Designing an antibody Fv against tungsten formylmethanofuran dehydrogenase

A helical arginine, set among hydrophobic side chains and two aspartates, is the most distinctive residue of this site on bacterial tungsten formylmethanofuran dehydrogenase. All structures and binding outcomes here are computed, and none comes from an experiment.

Target sequence: MAEPAKKLWRIEISEKLCKGCGICVDFCPTNALKMSGTIAAISDLDACTGCQLCDLRCPDFAIQVFPR

Starting Fv: VH: EVQLLESGGGLVQPGGSLRLSCAASGFTYIIILSMWVRQAPGKGLEWVSGISYDGRRTVYADSVKGRFTISRDNSKNTLYLQMNSLRAEDTAVYYCAYELYDIPSGVYSVIWGQGTMVTVSS VL: DIQMTQSPSTLSASVGDRVTITCRASQSIYNYLAWYQQKPGKAPKLLIYKASTLQSGVPSRFSGSGSGTEFTLTISSLQPDDFATYYCQQLLRLGTFGQGTKVEIK

A model of the two together, with the target as the first chain:
Amino acid sequence: MAEPAKKLWRIEISEKLCKGCGICVDFCPTNALKMSGTIAAISDLDACTGCQLCDLRCPDFAIQVFPR
Amino acid sequence: EVQLLESGGGLVQPGGSLRLSCAASGFTYIIILSMWVRQAPGKGLEWVSGISYDGRRTVYADSVKGRFTISRDNSKNTLYLQMNSLRAEDTAVYYCAYELYDIPSGVYSVIWGQGTMVTVSS
Amino acid sequence: DIQMTQSPSTLSASVGDRVTITCRASQSIYNYLAWYQQKPGKAPKLLIYKASTLQSGVPSRFSGSGSGTEFTLTISSLQPDDFATYYCQQLLRLGTFGQGTKVEIK
Repeated sequence: MAEPAKKLWRIEISEKLCKGCGICVDFCPTNALKMSGTIAAISDLDACTGCQLCDLRCPDFAIQVFPR
Repeated sequence: EVQLLESGGGLVQPGGSLRLSCAASGFTYIIILSMWVRQAPGKGLEWVSGISYDGRRTVYADSVKGRFTISRDNSKNTLYLQMNSLRAEDTAVYYCAYELYDIPSGVYSVIWGQGTMVTVSS
Repeated sequence: DIQMTQSPSTLSASVGDRVTITCRASQSIYNYLAWYQQKPGKAPKLLIYKASTLQSGVPSRFSGSGSGTEFTLTISSLQPDDFATYYCQQLLRLGTFGQGTKVEIK
């Protein structure tokens, strides 16, 4: 079975909007995100699968996931 | 304690429209995802649509895309489902459900309404 | 999209039996699976989320296991209150449910 081309994702986190609830980190299945101090940050962008669990569940509209 | 109450169901002819409401009360947790799930008589659960708390992100099952619109009005603590171009296969009990998250404990839960019946029949 | 297949569709068992219900996903969903119980005329009740985490108030005879594409709900000793239909739901995309497993008490 031929390996498909790896789809690449971009994650944008607004430090202005993020309240540090940690929901996005808890819901990330591949640990692409972490808490860095009081806000969310990217831990391993290559681990992101584009599932948008974080995007859909952020109560503050602080994180968005886009195709690259 | 959070409670959900659906309304707006009823009998409608094919091609018709209905608007379902889901009123919520008693919040002590963060609402993260709100959704509609339906169940045809004698059948299983079918996920229909979901919406983020801020209302900016919506997702739909393919079977309803283009016909149904999910929305919410946070000033009224109410979730809506506008159903247009209804078909016989849309006949079901429609439940609203909220994903809740307690930030201090990290505890996840889901609460459900009691359901409202929608019947699409000539 | 992610399809969820449950087996068996119907299960007959006696009080005290160990009951096992299986759910298979069409692609990996990691551990992002929930189990629901539904009794006739009632809304579904969440039993387990993320494959194995028991919800508060759910009896300890219920357990979940699995990851990736194969998942199991186990009732260690079936009780009369456990007559119900059980659904798995993938939590990764769109919230798709399995077809359900009806547990009938002999």

Numbering is sequential along each chain, and antibody residues are labelled heavy or light. The arginine is target R57, which initially forms a salt bridge with heavy E99 and lies against heavy I32 and L33. The antibody has its own R57, in CDR-H2. The starting Fv is the first running best.

1. Heavy R57S makes predicted binding weaker. The arginine forms a salt bridge with target D55 and rests against target F61, and serine is probably too short to reach either well. The variant cannot be placed reliably on the target, so this is an inference from the old contacts.

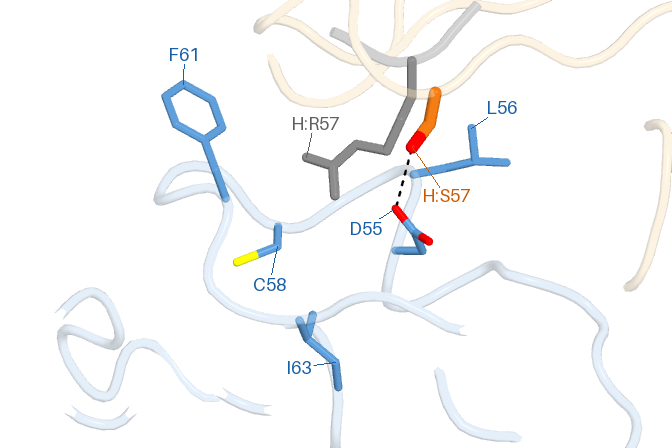
Heavy R57S near target D55, L56 and F61, with the old side chain gray, the new one orange and target residues blue. The close-ups each come from a single predicted structure, whose polar contacts are dashed; a bond that most other predictions lack is treated as absent in the text.

2. Heavy R56T is disfavored by the calculation. The long arginine side chain lies against the ring of target F61, which a short, branched threonine may fail to cover. No dependable model of the new complex is available to check this.

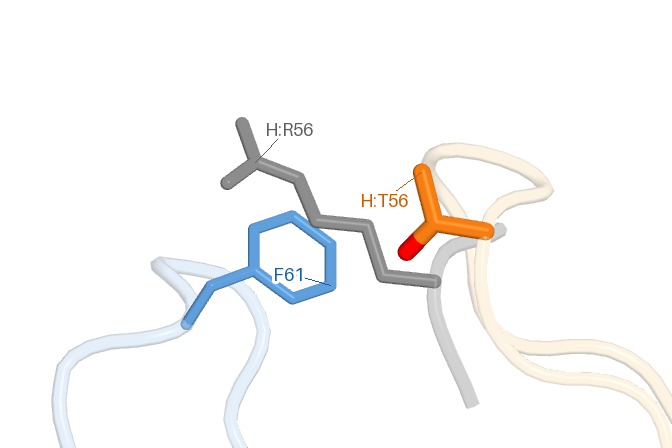
Heavy R56T beside target F61.

3. With heavy S52G/E99S, computed binding goes down sharply. Heavy S52 touches target L56, and heavy E99 supplies the countercharge for target R57. Leaving that arginine unpaired among hydrophobic groups is a plausible cost, but the binding geometry is uncertain and neither replacement is tested alone.

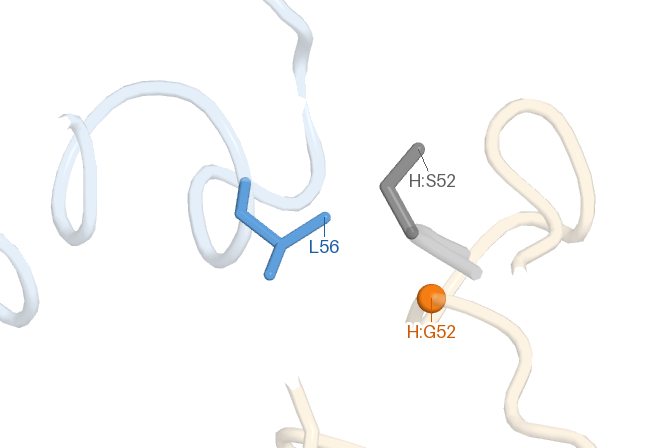
Heavy S52G beside target L56.

4. Heavy R57K/Y101G is predicted to be harmful. Lysine keeps the positive charge that faces target D55, though with fewer hydrogen-bonding options. Glycine removes a ring that contacts target I23, D26 and F27, along with its hydrogen bond to D26. Either could matter, and the new contacts are unresolved.

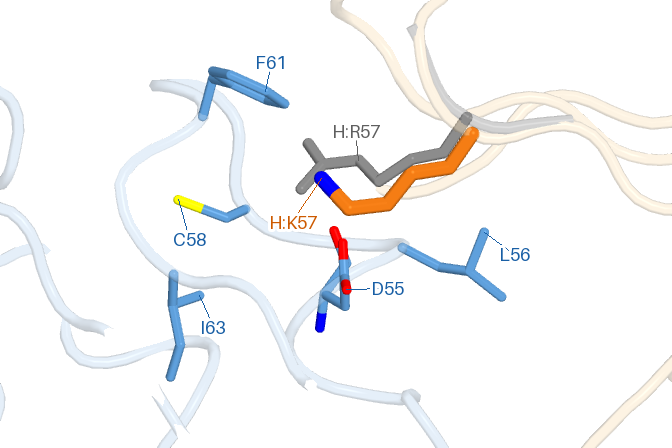
Heavy R57K, laid onto the earlier design's pose, near target D55, L56 and F61.

5. Predicted binding is much weaker with light Y30R. The tyrosine sits against target P29 and T30. Aromatic rings stack well on proline, and a flexible, charged arginine is probably a poor substitute, although the calculation settles on no clear arrangement.

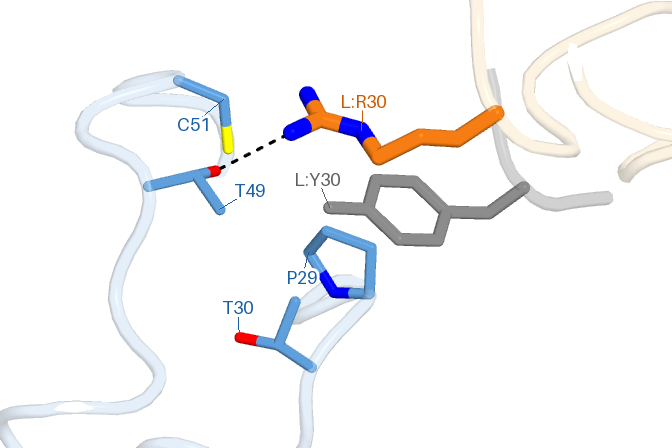
Light Y30R near target P29, T30, T49 and C51.

6. Heavy L33D with light L92Y is strongly disfavored. The heavy leucine touches target R57, and the light one meets target P29 and C51. Aspartate may be costly to bury even near an arginine, and tyrosine may crowd the target loops. Without a trustworthy structure, both remain guesses.

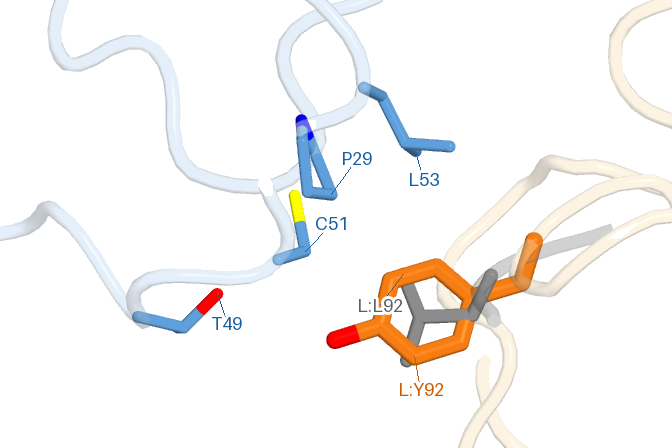
Light L92Y near target P29, T49, C51 and L53.

7. Computed binding goes down with heavy R56T/Y101F. Phenylalanine keeps the ring but lacks the hydroxyl that bonds to target D26. Heavy R56T, next to target F61, is already unfavorable alone, so this variant, whose placement is uncertain, does not establish the hydroxyl's worth.

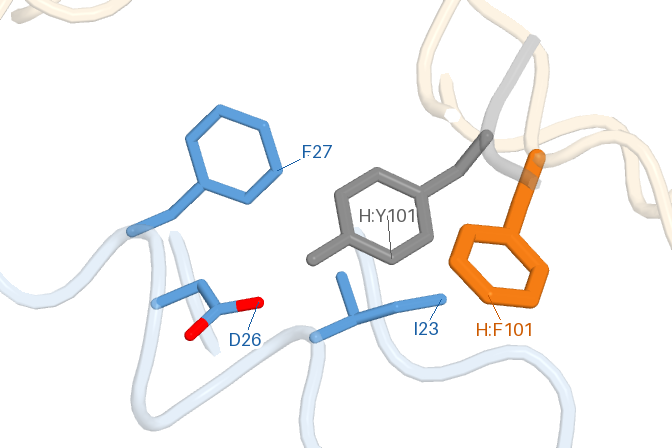
Heavy Y101F near target I23, D26 and F27.

8. Heavy V59W weakens predicted binding. Valine makes a compact hydrophobic contact with target L56, and the much larger indole may not fit there. The modelling is too uncertain to show an actual clash.

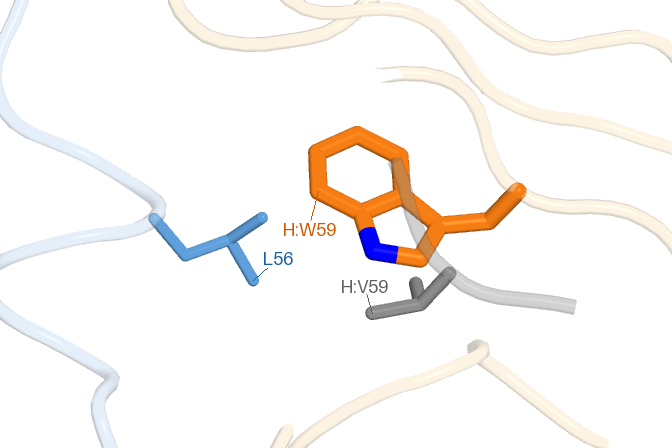
Heavy V59W beside target L56.

9. Heavy D54S is predicted to be helpful and becomes the running best. The aspartate lies against target F61 with no salt bridge to the target. Serine only grazes target P59 and F61, while neighboring heavy Y53 gains contact with P59. Removing a charge from this nonpolar patch probably lets the loop settle better.

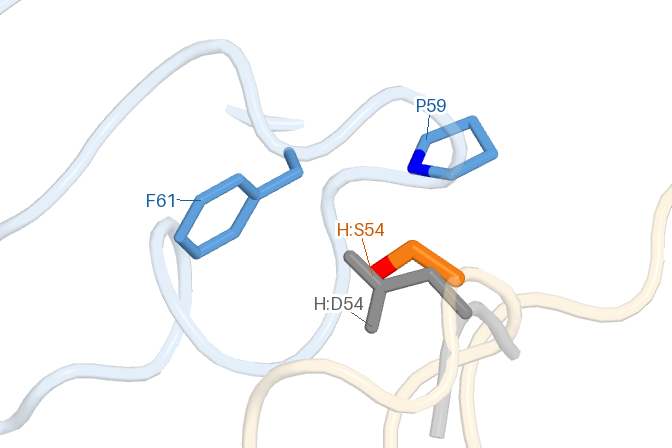
Heavy D54S near target P59 and F61.

10. Heavy I32W sends computed binding far down. Isoleucine fits among target I23, F27 and R57, in the middle of the site. Tryptophan plausibly disturbs that fit, though no reliable bound structure emerges to show how.

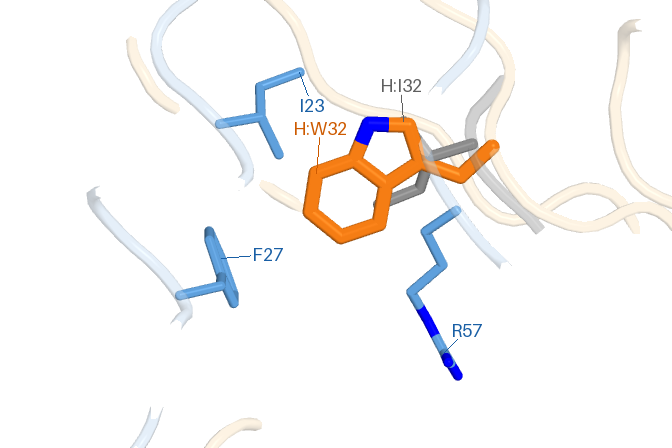
Heavy I32W among target I23, F27 and R57.

11. The calculation strongly disfavors heavy Y53H/R57Y. Histidine keeps little of the tyrosine's contact with target P59. The new tyrosine still meets target D55, L56 and F61, but a hydrogen bond replaces the salt bridge to D55, and heavy V59 loses target L56. The cost may come from several small losses across CDR-H2.

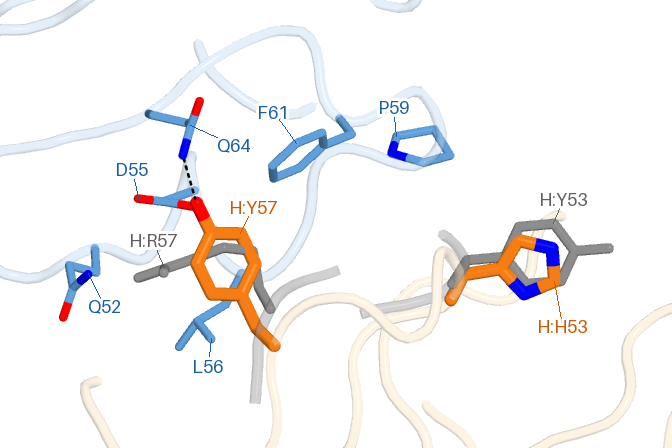
Heavy Y53H/R57Y near target D55, L56, P59 and F61.

12. Light Y32M/L92M gives stronger predicted binding, and both replacements join the running best. Light M32 keeps contact with target F27 and L53, giving up target P29 and a hydrogen bond to the F27 backbone. Light position 92 shifts from target P29 to C51, and light K50 gains a salt bridge with target D26. Flexible methionines may suit this nonpolar surface, but neither can be credited separately.

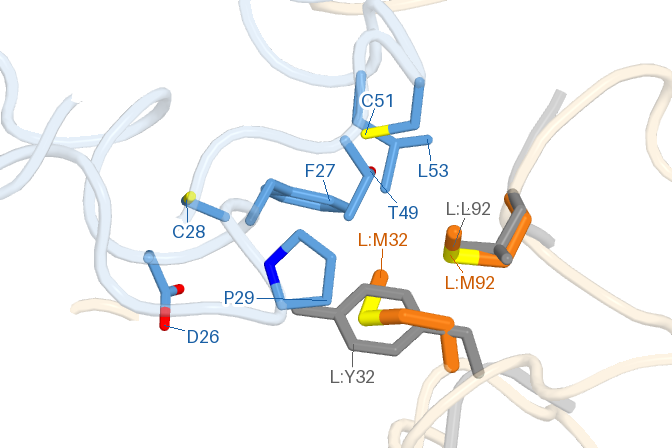
Light Y32M/L92M near target F27, P29, C51 and L53.

13. Heavy R57H/V59E leaves computed binding about level and is not kept. Histidine hydrogen-bonds to target D55 and touches L56, without the arginine's salt bridge or its contacts with target F61 and Q64. Glutamate finds no lasting partner. Light Y30 gains a hydrogen bond to target T49, while light M92 leaves target C51. The salt bridge thus seems dispensable in this combination.

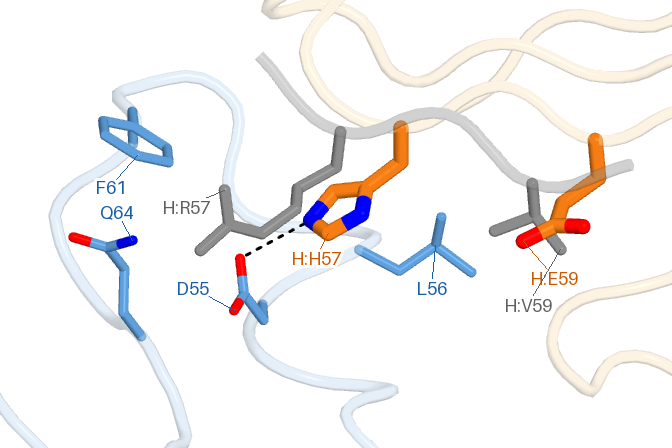
Heavy R57H/V59E near target D55, L56, F61 and Q64.

14. Heavy I32T with light M92L is predicted to be harmful. Threonine still reaches target I23 and R57 but loses F27, whereas leucine retains target C51. Heavy Y101 also lets go of target D26, and heavy R57 of target F61. New packing by heavy E99 and light Y49 apparently fails to compensate. Thinner hydrophobic cover at the center is one possible cause.

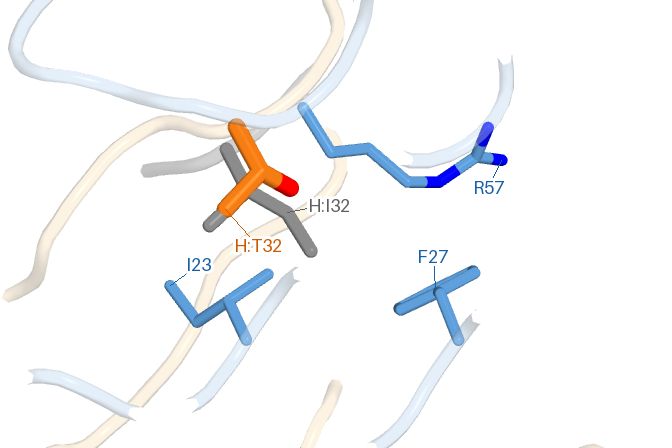
Heavy I32T among target I23, F27 and R57.

15. Predicted binding is weaker for heavy S52R with light Y30F. Phenylalanine preserves the contacts with target P29, T30 and T49. The new arginine forms a salt bridge with target D55 and reaches L56 and F61, far more than serine does. However, heavy I32, Y53 and R57 lose packing against target F27, P59 and D55, respectively, suggesting that it displaces its neighbors.

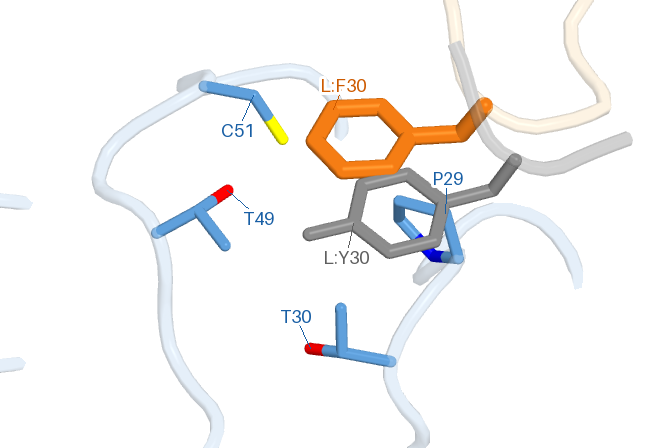
Light Y30F near target P29, T30, T49 and C51.

16. Heavy I32W/R57N lowers computed binding. Tryptophan keeps the isoleucine's partners and adds target L53 and a hydrogen bond to the backbone of target R57. Asparagine bonds to the backbone of target D55 but gives up the salt bridge and the bond to target Q64, and heavy Y101 loses packing against target D26. The added contacts do not rescue a tryptophan that is already disfavored alone.

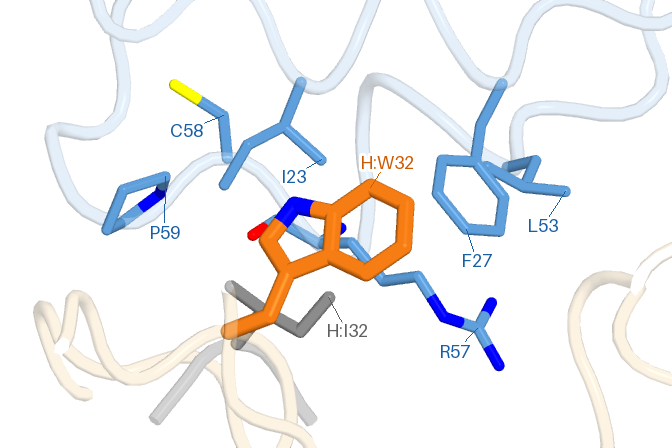
Heavy I32W near target I23, F27, L53 and R57.

17. Heavy G106R with light L94K is favored by the calculation and becomes the running best. Heavy position 106 only brushes target D26 before and after, and light position 94 has no stable target contact either way. Light M92 gains a backbone hydrogen bond to target R57 but loses target C51, and heavy V59 loses target L56. The contacts do not clearly explain the gain; longer-range attraction to the aspartates or a loop adjustment may contribute.

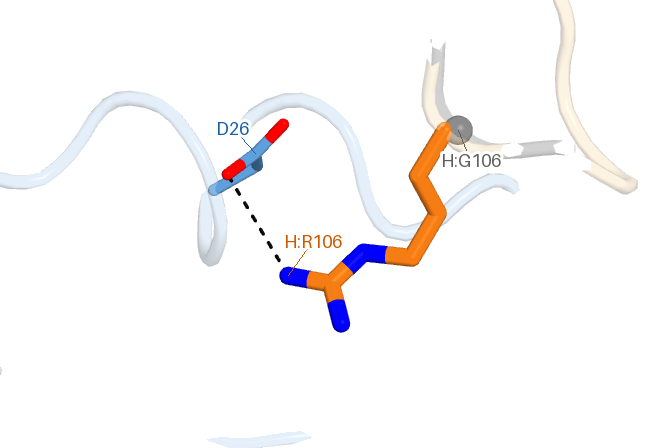
Heavy G106R beside target D26.

18. Heavy S54A is predicted to be harmless but brings no gain, so serine stays. Both side chains only skim target P59 and F61. This suggests that the earlier benefit comes from removing aspartate, with little owed to the serine hydroxyl.

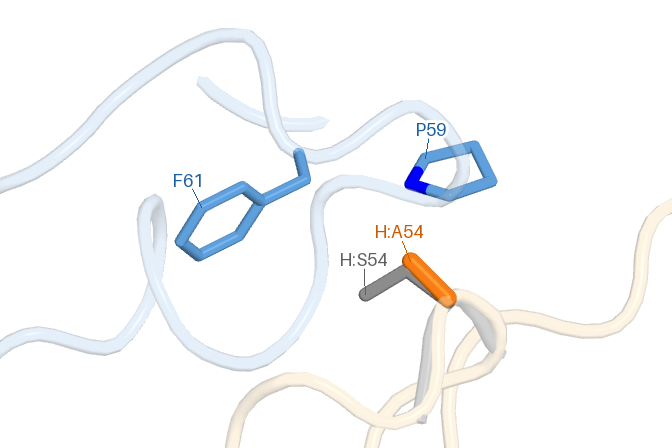
Heavy S54A near target P59 and F61.

The best design overall is variant 17, carrying heavy D54S/G106R and light Y32M/L92M/L94K. Its predicted binding is much stronger than that of the starting Fv, and its interface is modelled with confidence.

Final Fv: VH: EVQLLESGGGLVQPGGSLRLSCAASGFTYIIILSMWVRQAPGKGLEWVSGISYSGRRTVYADSVKGRFTISRDNSKNTLYLQMNSLRAEDTAVYYCAYELYDIPSRVYSVIWGQGTMVTVSS VL: DIQMTQSPSTLSASVGDRVTITCRASQSIYNMLAWYQQKPGKAPKLLIYKASTLQSGVPSRFSGSGSGTEFTLTISSLQPDDFATYYCQQLMRKGTFGQGTKVEIK

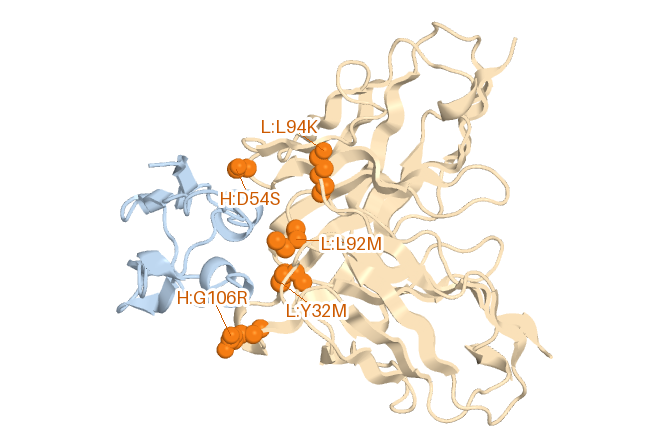
The final complex, with the target pale blue, the binder pale orange and side chains that differ from the start as orange spheres.

For this target, the predictions favor a moderately sized hydrophobic center with polar partners for the charged residues. Heavy I32 covers target I23, F27 and R57, and light M32 and M92 meet target L53. Target R57 pairs with acidic heavy E99 and bonds to the backbone of light L91 and M92. Tyrosines flank this center, with heavy Y101 at target I23 and D26 and light Y30 at target P29 and T30. The support for heavy E99 and Y101 rests on their contacts and on combined replacements only.

Around target D55, P59 and F61, the calculation favors long arginines at heavy 56 and 57, tyrosine at heavy 53 and a small, neutral residue at heavy 54. Histidine at heavy 57 is tolerated in one pairing, and positive residues at heavy 106 and light 94 are favored together. The predictions argue against aspartate beside target F61, short replacements for those two arginines, tryptophan at heavy 32 or 59, and arginine at light 30. They also caution against gaining new contacts at the expense of the neighbors' packing.